Sequence variants of a minibinder against Mini-ribonuclease 3

The target is Mini-ribonuclease 3 from Eubacteriales.

Target sequence: MLADLFDTPLSPTHAAQFSPLALAFIGDAVYELLARGQVLAGGSAPVGKLHHRTVGFVRADAQAQAAHVLLPLLDEAEIAVLRRGRNANTAHVAKHADPIDYRYATGLEALFGYLYLTGRTDRLRQLFALIIKEKEAAAGTT

Starting binder sequence: NNGRLSEEVKEILIQIAAIVDNTPDVAETERLLAELLAVGDPNHIHVQDTIKEAREFLARAAQ

Backbone model:
Amino acid sequence: MLADLFDTPLSPTHAAQFSPLALAFIGDAVYELLARGQVLAGGSAPVGKLHHRTVGFVRADAQAQAAHVLLPLLDEAEIAVLRRGRNANTAHVAKHADPIDYRYATGLEALFGYLYLTGRTDRLRQLFALIIKEKEAAAGTT
Amino acid sequence: NNGRLSEEVKEILIQIAAIVDNTPDVAETERLLAELLAVGDPNHIHVQDTIKEAREFLARAAQ
Repeated sequence: MLADLFDTPLSPTHAAQFSPLALAFIGDAVYELLARGQVLAGGSAPVGKLHHRTVGFVRADAQAQAAHVLLPLLDEAEIAVLRRGRNANTAHVAKHADPIDYRYATGLEALFGYLYLTGRTDRLRQLFALIIKEKEAAAGTT
Repeated sequence: NNGRLSEEVKEILIQIAAIVDNTPDVAETERLLAELLAVGDPNHIHVQDTIKEAREFLARAAQ
């Protein structure tokens, strides 16, 4: 769905020619869109609350946790993209982010950017649904 | 578990990832893994992933 709106999909070979940080650049937007869609699906709220709930998905520690949820479920190509994104981030850390969290968050975004550029829309939805499922399970744990 | 990591452990995690990915070195990976197992919190999600990554690399190198 998302990839179908804007561009013809790239081959995996062509998409892999982007640097991992360039993949994370577009993946940041892709992940944000999915997160905002999920927040809106939860019902009407003042926009300030929608933004606050969205931060709960996109802040570095939440994305790092999501990366660890997905890692056991990824194929080798997907793992490689995530790890390359993680390893590429050496200099910039969000003000409140743990450096290791920020590295994994960048890896997650690189993966989502890669899947977007290659037109793997069903895979994007599948992986995001798994993140939601785990996030809901963790919130309900006693 | 995603608790706080010591600066020593953070450095070990970054070093292992870099060596495994860029300039593979079995002996240095073994040394850093042993250090990580000694000082890292085994319940921390980043520690667990790095241990797994190092062990996968070492297992492949033993082939």

All structures and binding outcomes described here are computed predictions, not measurements.

1. With the starting binder as the baseline, what does L13K in its first helix do? Result: Predicted binding is greatly reduced. Binder L13 rests against target I100, whereas the lysine variant cannot be placed on the target with confidence. The likely reason is that a charged side chain makes a poor partner for the hydrocarbon surface of isoleucine. The baseline keeps L13.

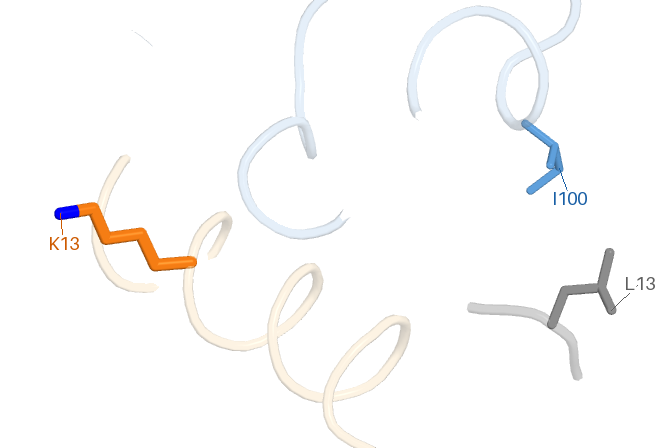
L13K beside target I100, with the variant laid onto the baseline's pose, the old side chain in gray, the new one in orange and the target residue in blue. In every panel, a dashed line is a polar contact in that particular model; some don't hold up in repeat predictions, and the text doesn't count them.

2. How does N22D, also in helix 1, compare with the baseline? Result: The variant ranks better. Neither asparagine nor aspartate makes a lasting contact with the target here, so direct contacts do not explain the gain. The added negative charge may suit a target surface that carries R83 and R86. N22D is carried forward.

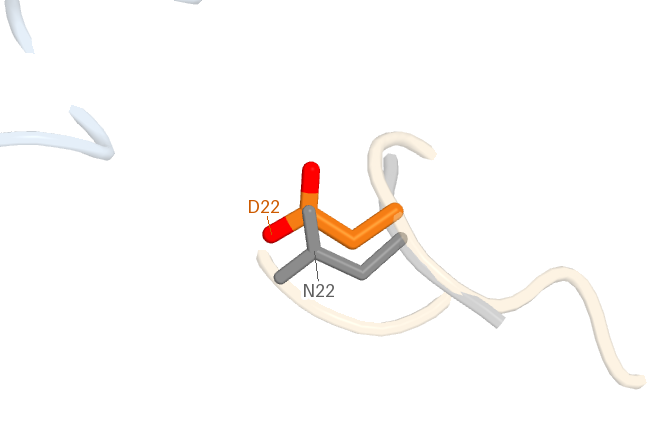
N22D, with no target residue close enough to be drawn.

3. What follows from H46V in the binder's helix 3? Result: The edit is predicted to destabilize the complex. Binder H46 hydrogen-bonds to target H68 and D101 while nestling among H68, I100 and Y104. Valine keeps the packing but cannot form the hydrogen bonds. The binder also shifts, and its D49 trades packing against target H68 and Y104 for L71. Histidine's polar ring probably helps hold the helix in place, and H46 stays.

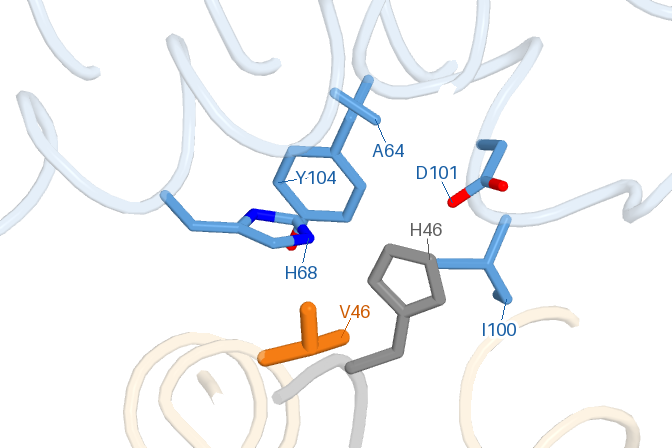
H46V among target A64, H68, I100, D101 and Y104.

4. Does D21H in helix 1 help or hurt? Result: It is disfavored by the calculation. Binder D21 forms a hydrogen bond with target N87, while histidine lies against R84 and N87 without that bond. Binder L5 also loses its contact with target I100. A small, negative hydrogen-bond acceptor seems to suit this arginine-rich stretch better than a largely neutral ring. The baseline is unchanged.

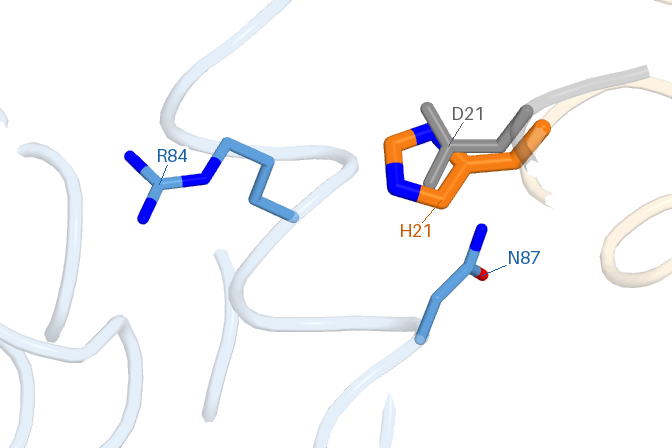
D21H next to target R84 and N87.

5. What is the effect of I14E in helix 1? Result: The edit is predicted to be severely damaging. Binder I14 sits against target I100 and R103, and with glutamate there the calculation finds no reliable binding arrangement. Although glutamate could in principle pair with arginine, nonpolar cover for target I100 appears to matter more. I14 is retained.

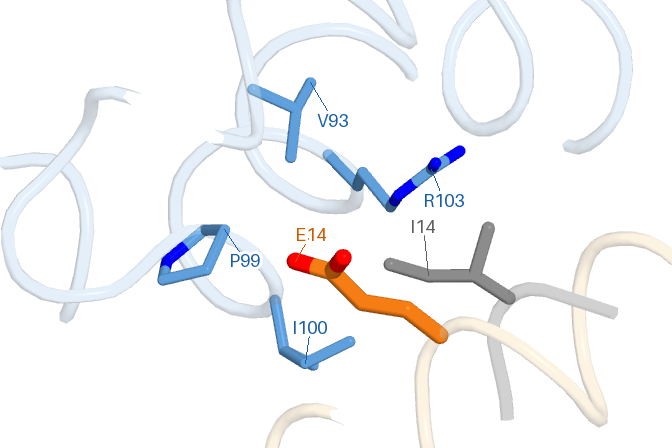
I14E with target V93, P99, I100 and R103.

6. How does the binder fare with K10Q, earlier in the same helix? Result: Predicted binding is improved. Binder K10 touches target I100, and glutamine keeps that contact while adding the neighboring P99. Elsewhere, binder N2 gains a hydrogen bond to target Q65. A neutral amide may settle against these nonpolar residues more easily than a charged amine does. K10Q joins N22D in the baseline.

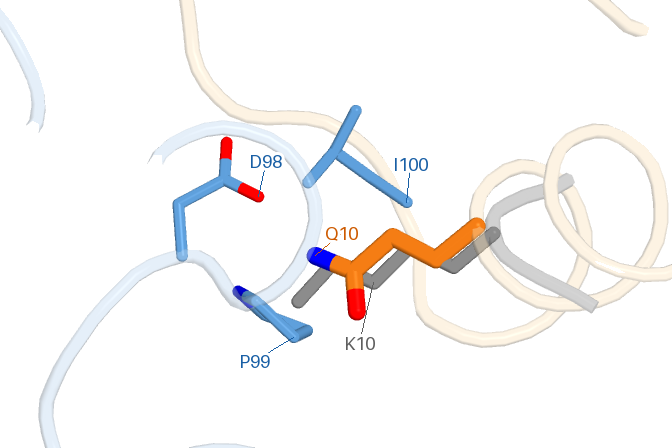
K10Q beside target D98, P99 and I100.

7. Where does Q48K, in helix 3, rank against this baseline? Result: It ranks far worse. Neither side chain engages the target consistently. Binder I14 loses contact with target I100, and binder Q10 gains a hydrogen bond to that residue's backbone, but these changes do not readily explain so large a drop. Repulsion between the lysine and the target's arginines is one possibility. The edit is discarded.

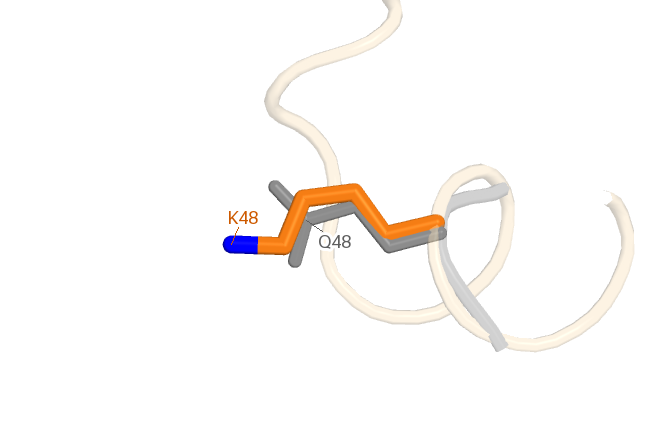
Q48K, with no target residue near enough to show.

8. What happens with L5S, in the loop before helix 1? Result: Predicted binding is reduced. Binder L5 only grazes target D98 and I100, and serine keeps just the faint contact with D98. Binder R4 comes to lie against target D98, while the hydrogen bond from binder N2 to target Q65 disappears. Even marginal nonpolar cover near target I100 may be useful, though the other changes could also contribute. L5 remains.

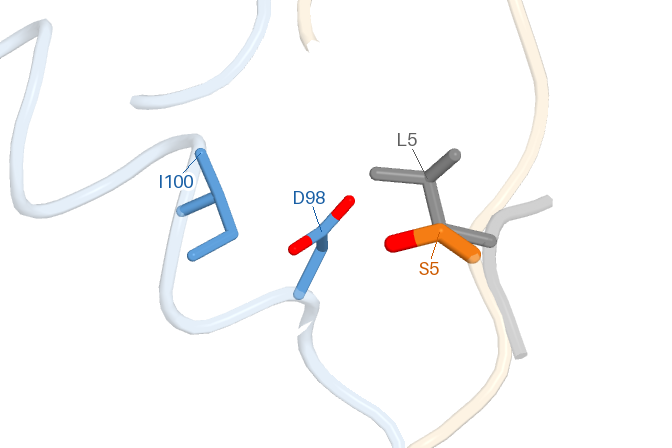
L5S near target D98 and I100.

9. How does the calculation treat H46Y in helix 3? Result: The variant is strongly disfavored. Tyrosine keeps the hydrogen bond to target D101 and presses against H68, I100 and D101, but it lacks histidine's bond to H68 and contact with Y104. Among other changes, binder D49 loses its salt bridge to target R86 and binder I14 parts from target I100. The longer ring probably fits this site poorly and disturbs its neighbors. The baseline keeps H46.

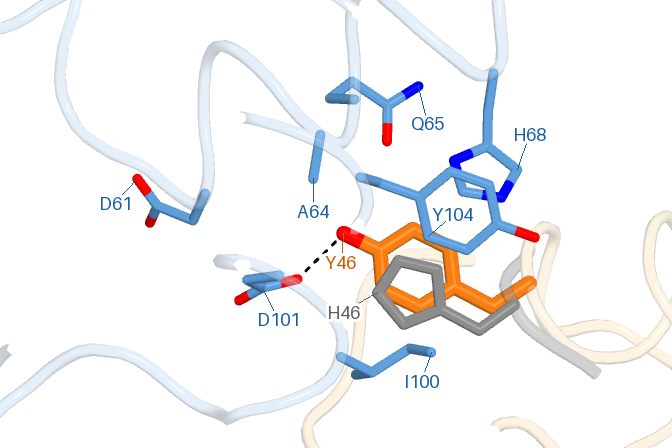
H46Y surrounded by target residues including H68, I100, D101 and Y104.

10. What does H46K do at the same position? Result: It is predicted to destabilize the complex severely. Where histidine bonds to target H68 and D101, the lysine variant yields no dependable model of the complex. Lysine offers a charge complementary to target D101, but its flexible chain presumably cannot reproduce the combined packing and hydrogen bonding of a compact ring. H46 again stays.

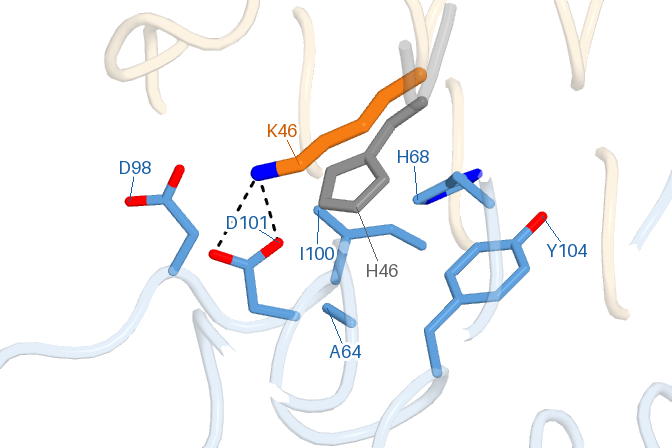
H46K with target A64, H68, D98, I100, D101 and Y104.

11. Is D49Y in helix 3 a gain or a loss? Result: The edit is predicted to be advantageous. Binder D49 lies against target H68 and Y104, hydrogen-bonds to Y104 and forms a salt bridge with R86. Tyrosine gives up those polar links, but extends the packing to target L71 and hydrogen-bonds to R83. Among the accompanying shifts, binder D21 gains a salt bridge to target R83. Fuller coverage of this partly nonpolar patch plausibly outweighs the lost charge pair. D49Y enters the baseline.

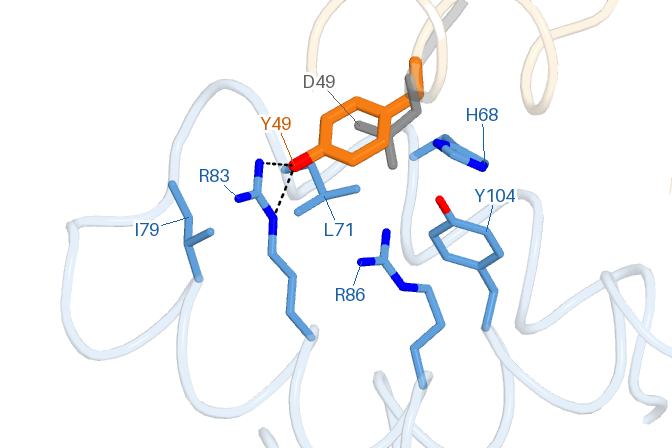
D49Y facing target H68, L71, I79, R83, R86 and Y104.

12. What comes of I19A in helix 1? Result: The calculation favors it. Neither isoleucine nor alanine holds a contact with the target, so the effect is probably indirect. Binder L5 and I14 now rest against target I100, and binder Q10 returns to target P99. Hydrogen bonds from binder Q10 and the backbone of binder A17 are lost. The smaller side chain may let helix 1 settle into better nonpolar packing. I19A is carried forward.

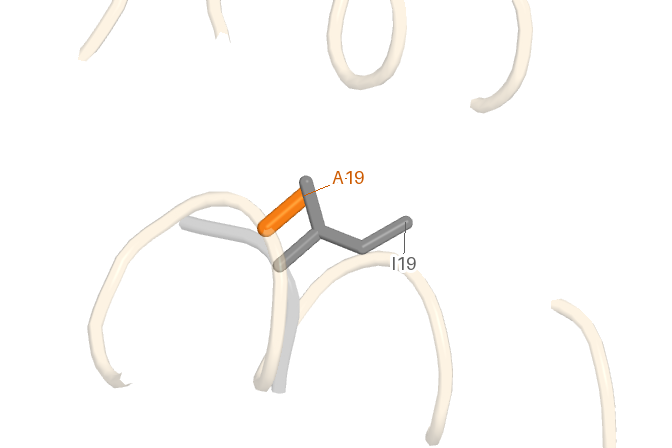
I19A, with no target residue within drawing range.

13. How does I45V in helix 3 affect the complex? Result: The edit is predicted to be tolerated, with the ranking about the same. Both side chains lean on target H68, and no other contact changes. Valine is also branched and nonpolar, so isoleucine's extra carbon seems to add little here. With no clear gain, the baseline retains I45.

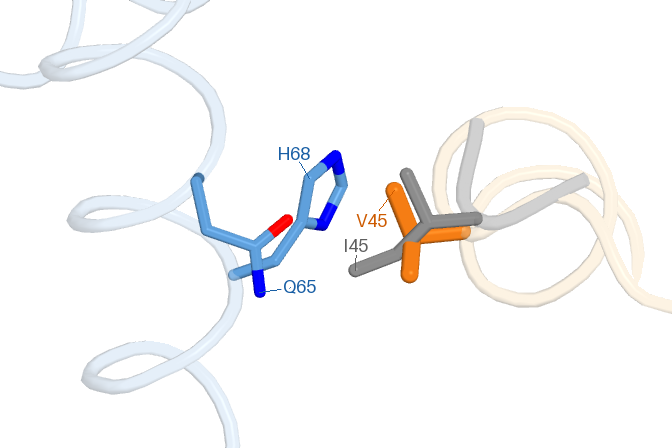
I45V beside target Q65 and H68.

14. What does I14E do on the present baseline? Result: Predicted binding is again sharply reduced. This time the glutamate is modelled against target R103 and forms a salt bridge with it, but isoleucine's contact with target I100 is gone. Binder L5 also leaves target I100, and binder D21 loses its salt bridge to target R83. The new charge pair apparently cannot make up for these losses. I14 stays.

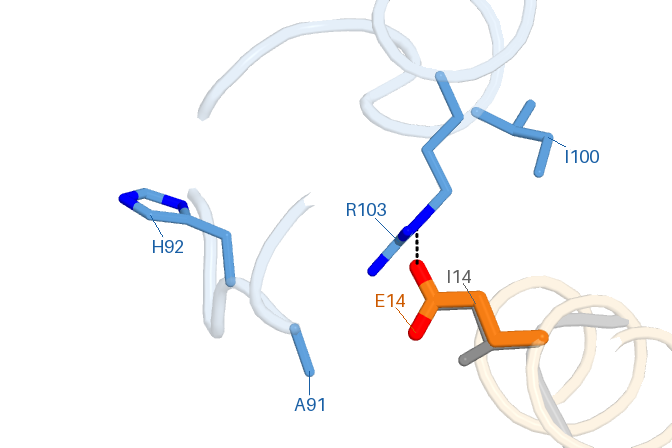
I14E with target A91, H92, I100 and R103.

15. How does D22N, which restores the starting residue in helix 1, compare? Result: The variant ranks worse. Binder D22 only brushes target N87, whereas asparagine makes fuller contact with it. Meanwhile binder L5 and I14 lose their hold on target I100, although binder N2 and Q10 gain hydrogen bonds. Together with variant 2, this suggests that negative charge matters more here than close contact does. D22 is kept.

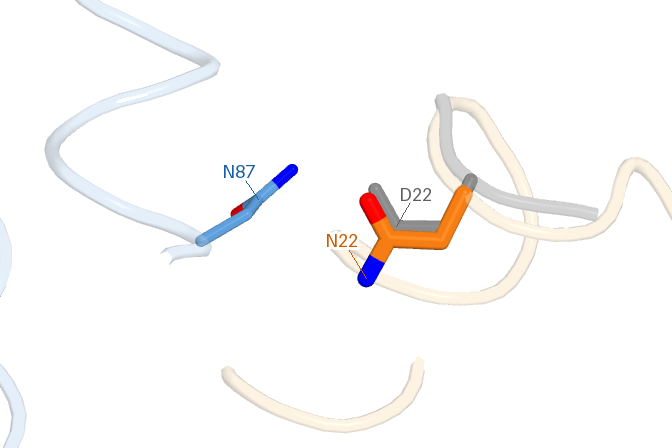
D22N next to target N87.

16. What is the outcome of E53Y in helix 3? Result: The edit is predicted to be highly damaging. Binder E53 lies along target R83 and forms salt bridges with R83 and R86, while the tyrosine variant has no trustworthy placement on the target. Loss of the carboxylate that pairs with these arginines is the likely cause, perhaps compounded by the ring's bulk. The baseline keeps E53.

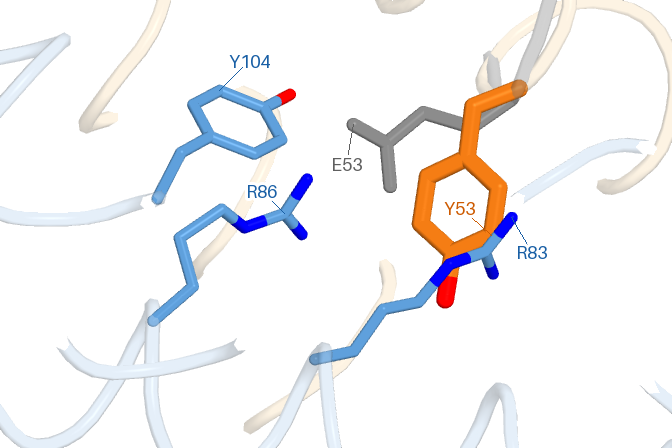
E53Y with target R83, R86 and Y104, the variant laid onto the baseline's pose.

17. What happens when Q15R and A17N in helix 1 are combined with Y49Q in helix 3? Result: Together they are predicted to stabilize the complex. Binder position 15 has no persistent target partner before or after. Binder A17 only skims target R86, N87 and R103, whereas asparagine hydrogen-bonds to R103. Binder Q49 preserves tyrosine's packing against target H68, L71 and Y104 but drops its bond to R83. Binder H46 regains packing with target H68, while binder L5 and D21 lose some of theirs. The new hydrogen bond may help, but no single edit can be credited. All three are carried forward.

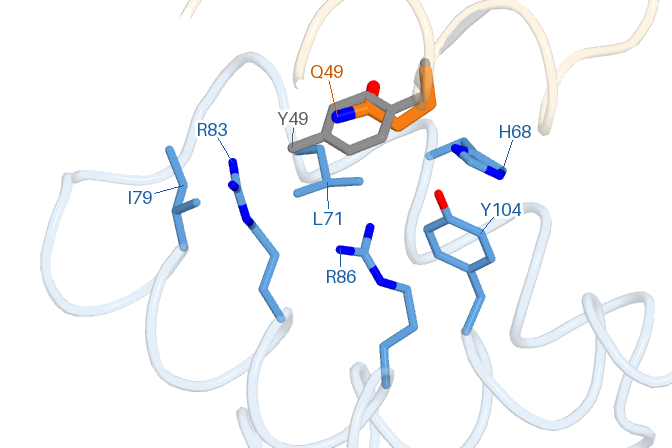
Y49Q facing target H68, L71, I79, R83, R86 and Y104.

Variant 17 is the best design overall. It differs from the start by K10Q, Q15R, A17N, I19A, N22D and D49Q, ranks far better than the start, and has a confidently predicted interface.

Final binder sequence: NNGRLSEEVQEILIRINAAVDDTPDVAETERLLAELLAVGDPNHIHVQQTIKEAREFLARAAQ

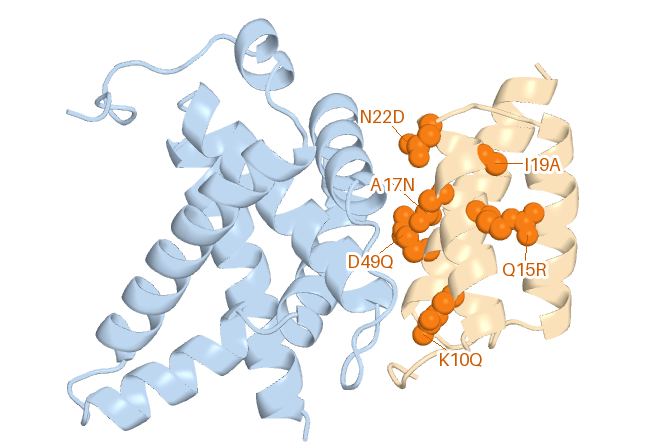
The whole final complex, with the target in pale blue, the binder in pale orange and the side chains that differ from the start as orange spheres.

Against this target, the predictions favor nonpolar cover for target I100, supplied by binder L13 and I14, with a neutral Q10 alongside and leucine rather than serine at position 5. They favor histidine at binder position 46, where it bonds to target H68 and D101 and fits against I100 and Y104. Binder position 45 accepts isoleucine or valine. Position 49 does well with an uncharged side chain that spans target H68, L71 and Y104, although glutamine there, like the asparagine at position 17 that bonds to target R103, is tested only in combination.

Near target R83, R86 and N87, the predictions favor acidic side chains. In the final model, binder D21 and E53 pair with the arginines, and binder D21 and D22 hydrogen-bond to target N87. Away from direct contact, alanine is preferred to isoleucine at binder position 19. The binder edits to avoid, as computed, are lysine at 13 or 48, glutamate at 14, valine, tyrosine or lysine at 46, and loss of the negative charge at 21, 22 or 53.